Interviewer: The target is a DUF2384 domain-containing protein from Alphaproteobacteria.

Target sequence: MEQKEIERSFARLFSSEDGKKVLAWLQVMTFQRVQGAGTPEDQLRYMEGQRAMVATILRLIDRGRKG

Starting minibinder: MAEKIAEIDRLAARLAELANSGELTPDQEQELKVQLANLAVESEELYRAVASRLHEAARKSPENRPFFLRRAALIARIYRNVYQ

In silico complex, binder last:
């Protein structure tokens, strides 16, 4: 699937009612999560990966809506 | 719509009660945030209702005002990202 086709699919999916709820859930699960002192580095890197994936999803949605 | 606004009232009141009593667990907070965020993204009217209740909780609880304002900011960010 070409990159632009992927971007348009993300825009369509996340414009649906269920898609909006899923996106809200992903944002709650990754934004404003507090990491305590002493959190293992493995866990910190895992959490950064989760945030990066959500950010990628948001970017794909935006590019799909523009294209 | 009236039914969903009543649900927002109940969820926000429960969040405020638990936060103000010091009994709010991380799991309860996460669950309540998800429920409020889901309602907030259904429409602008429901978003405004959620935001209004969180700001009201902030006004009524000076000691927990930053907590409620951070939750209002989270809801606003989520809403904007869904509708941008």
């Amino acid at each position: 699937m070409e990159q632009k086709e992927i971007e348009r699919s993300f825009a369509r999916l996340f414009s649906s009612e269920d898609g909006k709820k899923v996106l809200a859930w992903l944002q709650v699960m990754t934004f404003q999560r507090v990491q305590g002192a002493g959190t293992p580095e493995d866990q910190l890197r895992y959490m950064e990966g989760q945030r990066a994936m959500v950010a990628t999803i948001l970017r794909l949605i935006d590019r799909g809506r523009k294209g | 719509m009236a039914e969903k606004i009543a649900e927002i009232d109940r969820l926000a009141a429960r969040l405020a009660e638990l936060a103000n009593s010091g009994e709010l667990t991380p799991d309860q907070e996460q669950e309540l945030k998800v429920q409020l965020a889901n309602l907030a993204v259904e429409s602008e009217e429901l978003y405004r209702a959620v935001a209004s209740r969180l700001h009201e909780a902030a006004r009524k609880s000076p000691e927990n005002r930053p907590f409620f304002l951070r939750r209002a900011a989270l809801i606003a960010r989520i809403y904007r990202n869904v509708y941008q």

Designer: Every structure here, and every gain, loss or tie, is computed rather than measured.

Interviewer: The first step is E29D, in the binder's second helix. What happens?

Designer: It is predicted to be helpful, and the variant becomes the parent sequence. Neither glutamate nor the shorter aspartate touches the target steadily, so direct contacts don't explain the gain. Elsewhere, binder L74 shifts from target Q32 to F31, and binder N81 gains a backbone hydrogen bond to target R65. Binder V41 and R77 lose their packing against target A24 and F31, respectively.

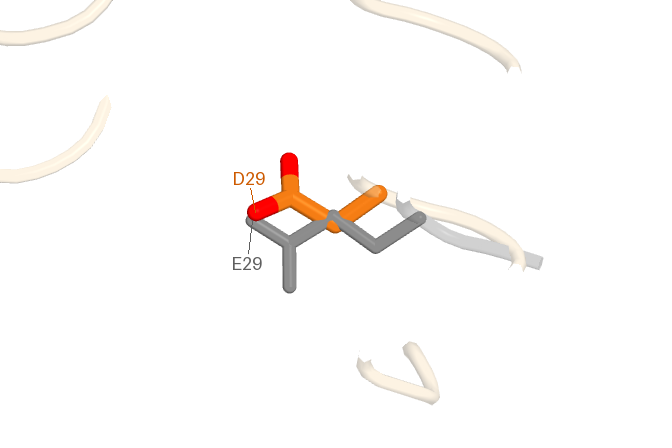
E29D, with the old side chain gray and the new one orange; target residues, blue in close-ups, are too distant to appear here. Only one of the repeated predictions is pictured each time, with dashes for its possible hydrogen bonds; the description keeps to bonds found in a majority of the models.

Interviewer: What about V41D, in the same helix?

Designer: It scores far below the parent sequence. Valine rests against target K20, whereas the aspartate variant has no reliable docking position. A charge opposite to lysine's may look attractive, but this spot probably needs nonpolar contact with the lysine's hydrocarbon stem.

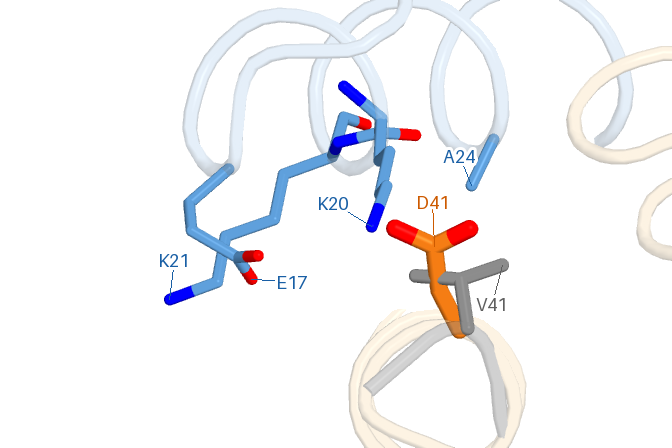
V41D laid onto the earlier design's pose, with target E17, K20, K21 and A24.

Interviewer: And K33R in helix 2, together with I78L in helix 4?

Designer: That pair is a poorer predicted binder and is dropped. Binder position 33 trades packing against target V28 for a hydrogen bond to the backbone of target Q32. Leucine keeps isoleucine's contacts with target A24 and Q27, adding a backbone hydrogen bond to the latter. Binder V41 regains target A24, but the contacts that binder L74 and N81 gained with E29D disappear. Neither change can be blamed alone.

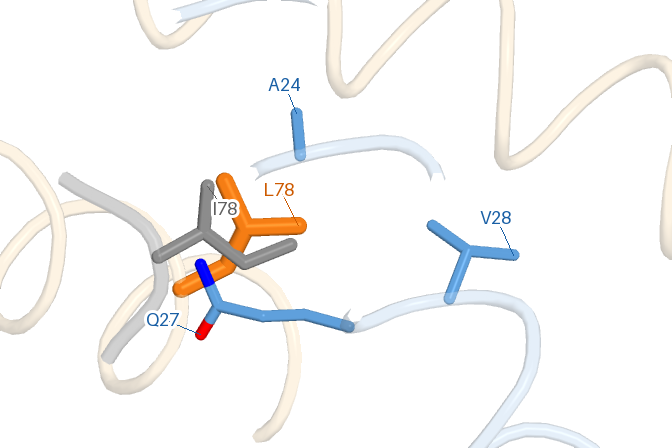
I78L with target A24, Q27 and V28.

Interviewer: How do M1S and K33M fare?

Designer: They score above the parent sequence, and both carry forward. Binder position 1, in a loop, has no steady target contact either way. At binder position 33, lysine lies against target V28, while methionine lies against target Q32. That glutamine also gains a hydrogen bond from binder D29 and packing from binder L74, which leaves target F31. An uncharged, flexible side chain may suit this patch, though the changes aren't tested separately.

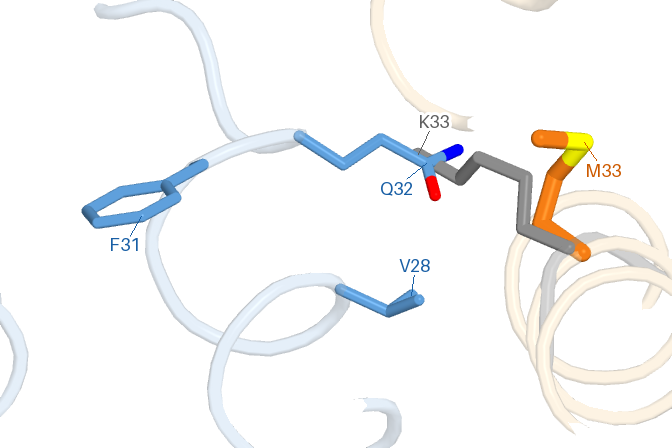
K33M with target V28, F31 and Q32.

Interviewer: What does I78Y do?

Designer: It is predicted to be very harmful. Isoleucine fits against target A24 and Q27, and with tyrosine the binder cannot be placed with confidence. The large ring probably lacks room against the target helix.

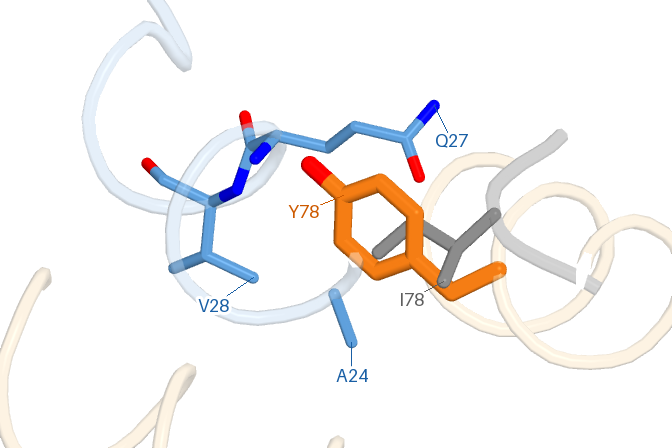
I78Y with target A24, Q27 and V28.

Interviewer: And N81Q with V82M, near the end of helix 4?

Designer: The pair scores below the parent sequence. Glutamine still touches target L58 but loses asparagine's hydrogen bond to target Q27. Methionine keeps valine's packing against target K20 and L23 but loses the backbone hydrogen bond to target R65. Binder V41 also comes away from the target, so the longer side chains may disturb the overall fit.

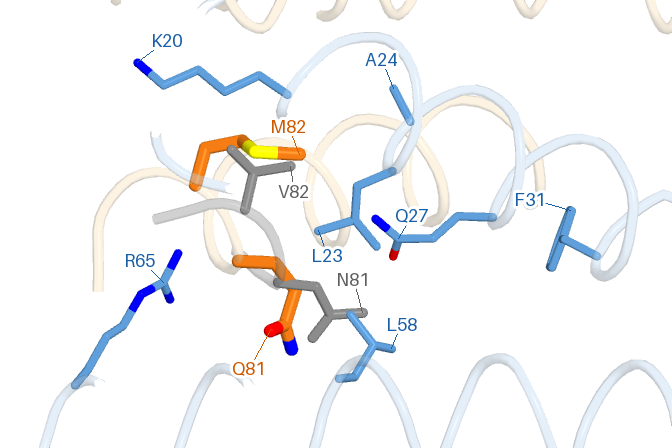
N81Q and V82M with target K20, L23, A24, Q27, F31, L58 and R65.

Interviewer: What about R71M, earlier in that helix?

Designer: It makes a poorer predicted binder. Arginine and methionine both only graze target Q32, so the contacts leave this unexplained.

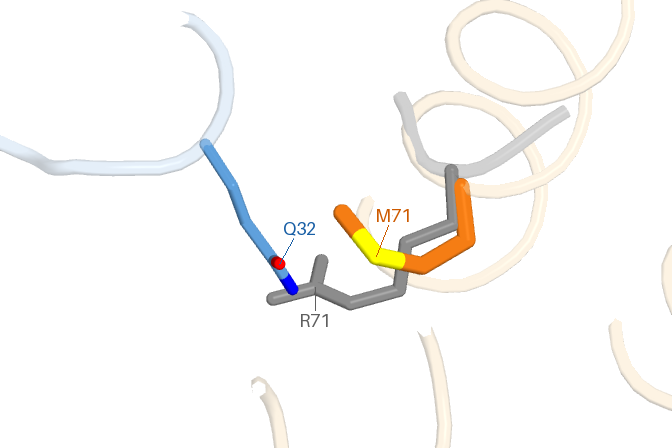
R71M with target Q32.

Interviewer: How does L74P compare?

Designer: It scores far below the parent sequence. Leucine sits against target Q32, while the proline variant yields no trustworthy complex. Proline lacks the backbone hydrogen that a helix uses for bonding, so it probably distorts helix 4.

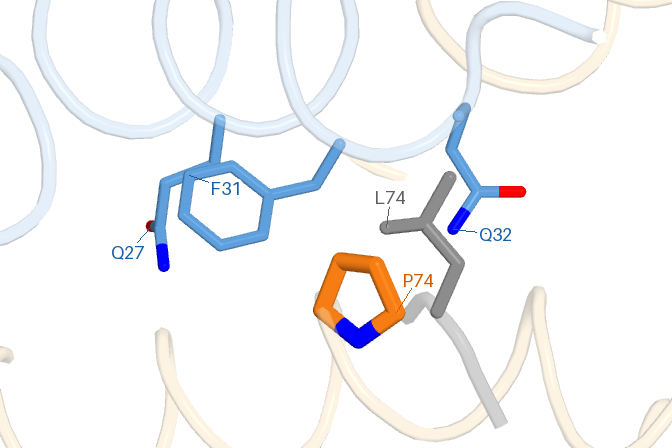
L74P with target Q27, F31 and Q32.

Interviewer: Suppose R77Q accompanies I78Y?

Designer: That is a much poorer predicted binder. In the parent sequence, binder R77 now leans on target F31, and binder I78 on target A24 and Q27. The variant has no dependable placement. Tyrosine alone has the same effect, so this says little about the glutamine.

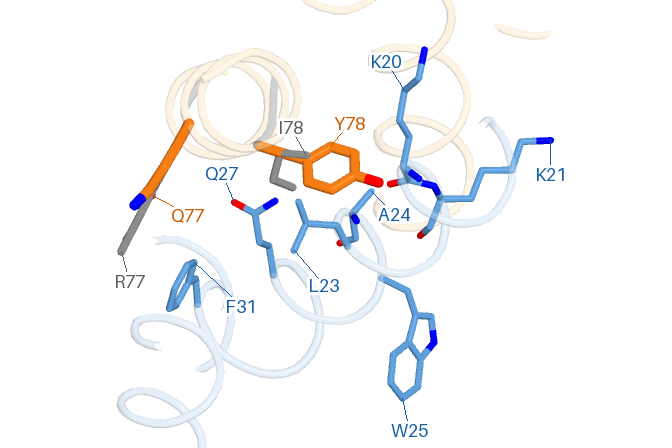
R77Q and I78Y laid onto the earlier design's pose, with target K20, K21, L23, A24, W25, Q27 and F31.

Interviewer: And R77K with N81F?

Designer: Together they are predicted to be harmless but no better, so the parent sequence stays. Lysine gives up arginine's contact with target F31 and only brushes target Q27. Phenylalanine loses asparagine's hydrogen bond to target Q27 but spreads across target L23, L58, I61 and R65. Other contacts rearrange too, with binder R70 taking up target F31. The gains and losses may cancel.

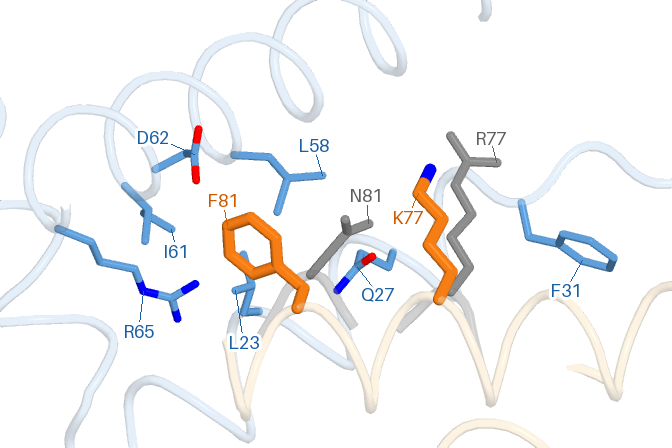
R77K and N81F with target L23, Q27, F31, L58, I61, D62 and R65.

Interviewer: What comes of V82T?

Designer: It gives a better predicted binder and joins the parent sequence. Threonine keeps the packing against target K20 and the backbone hydrogen bond to target R65, but no longer touches target L23. It resembles valine in shape, and its hydroxyl may suit these charged neighbours, although no new contact accounts for the gain.

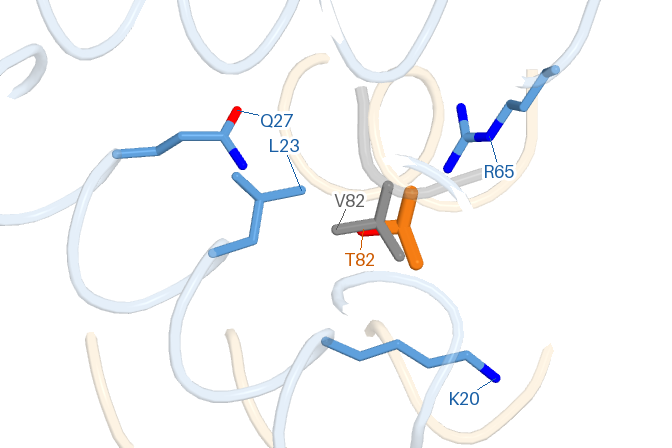
V82T with target K20, L23, Q27 and R65.

Interviewer: Back in helix 2, what about Q30E and N38Y?

Designer: This step is predicted to be helpful, and both changes are kept. Glutamate preserves glutamine's packing against target M29 and adds a salt bridge to target R33. Tyrosine, like asparagine, lies against target K21, perhaps offering its stem a broader surface. Either change, or both, could be responsible.

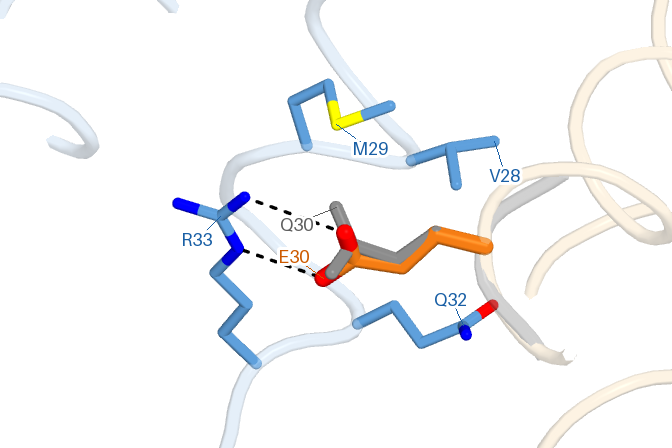
Q30E with target V28, M29, Q32 and R33.

Interviewer: How do R71E and R77E do?

Designer: They score below the parent sequence. Binder position 71 goes from grazing target Q32 to hydrogen bonding with it, while binder position 77 leaves target F31 and scarcely reaches target Q27. Losing arginine's contact with the aromatic ring may outweigh the new bond, though either charge reversal could matter.

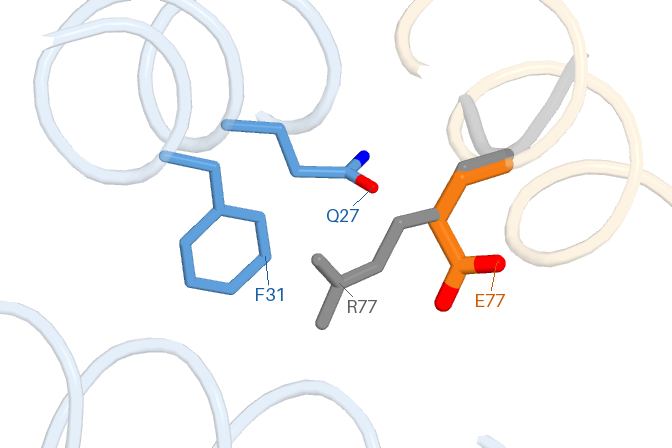
R77E with target Q27 and F31.

Interviewer: And Y38L with R77Q?

Designer: The combination is predicted to be harmful. Leucine keeps tyrosine's contact with target K21, but glutamine only skims target Q27 and F31, where arginine rests on the ring. Shorter reach at binder position 77 is a plausible cause, as is the smaller surface at 38.

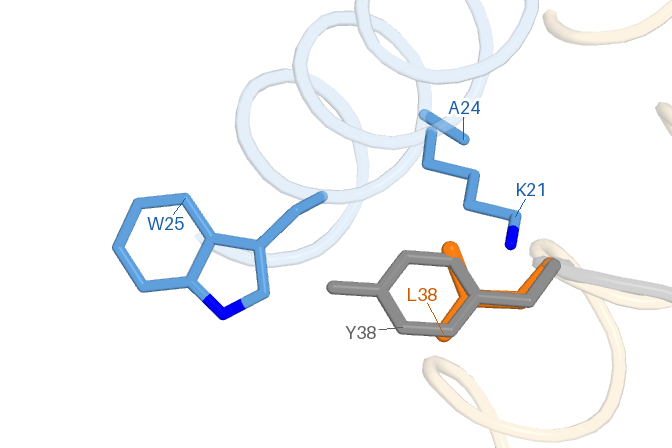
Y38L with target K21, A24 and W25.

Interviewer: What happens with L74Q?

Designer: It is a poorer predicted binder. Leucine at this stage touches target V28 and Q32, and glutamine keeps only the latter. Binder D29 also loses its hydrogen bond to target Q32. A polar amide is probably a worse partner for the target's valine.

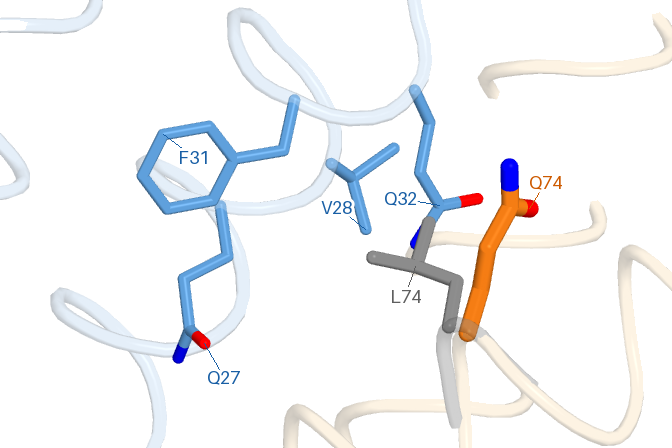
L74Q with target Q27, V28, F31 and Q32.

Interviewer: And Y83W, at the tip of helix 4?

Designer: It scores about level with the parent sequence and isn't adopted. Both rings lie against target K20, but only tyrosine hydrogen bonds to it. That bond may be dispensable, or the larger ring may compensate.

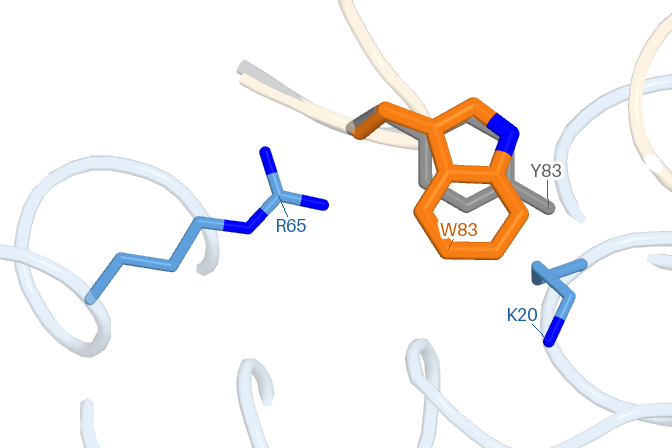
Y83W with target K20 and R65.

Interviewer: Which design is best overall?

Designer: The one carrying M1S, E29D, Q30E, K33M, N38Y and V82T. It scores far above the start, and its interface is predicted with confidence.

Its sequence is: SAEKIAEIDRLAARLAELANSGELTPDQDEELMVQLAYLAVESEELYRAVASRLHEAARKSPENRPFFLRRAALIARIYRNTYQ

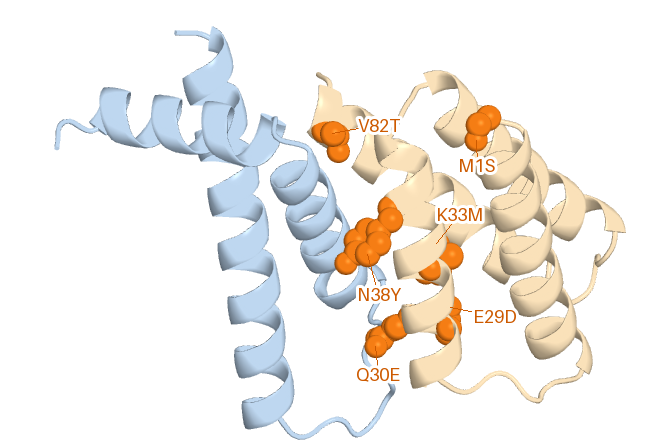
The final complex, with the target pale blue, the binder pale orange and side chains that differ from the start as orange spheres.

Interviewer: So what does this target want from a binder?

Designer: The predictions favor two helices combining nonpolar packing with well-placed polar groups. On binder helix 2, acidic D29 and E30 meet target Q32 and R33, uncharged M33 lies against target Q32, and nonpolar V34 covers target W25 and V28. Binder Y38 and V41 rest against target K21 and K20. Support for binder E30, M33 and Y38 comes only from paired changes, and V34 is never varied.

On binder helix 4, they favor nonpolar L74 and I78 along the target's A24 to Q32 stretch, arginine at 77 against target F31, and arginine at 71. Binder N81 hydrogen bonds to target Q27, compact T82 and an aromatic ring at 83 meet target K20, and the backbone of the binder's tail bonds to target R65.

They most strongly disfavor aspartate at binder position 41, proline at 74 and tyrosine at 78, and they caution against trading established packing for a new hydrogen bond.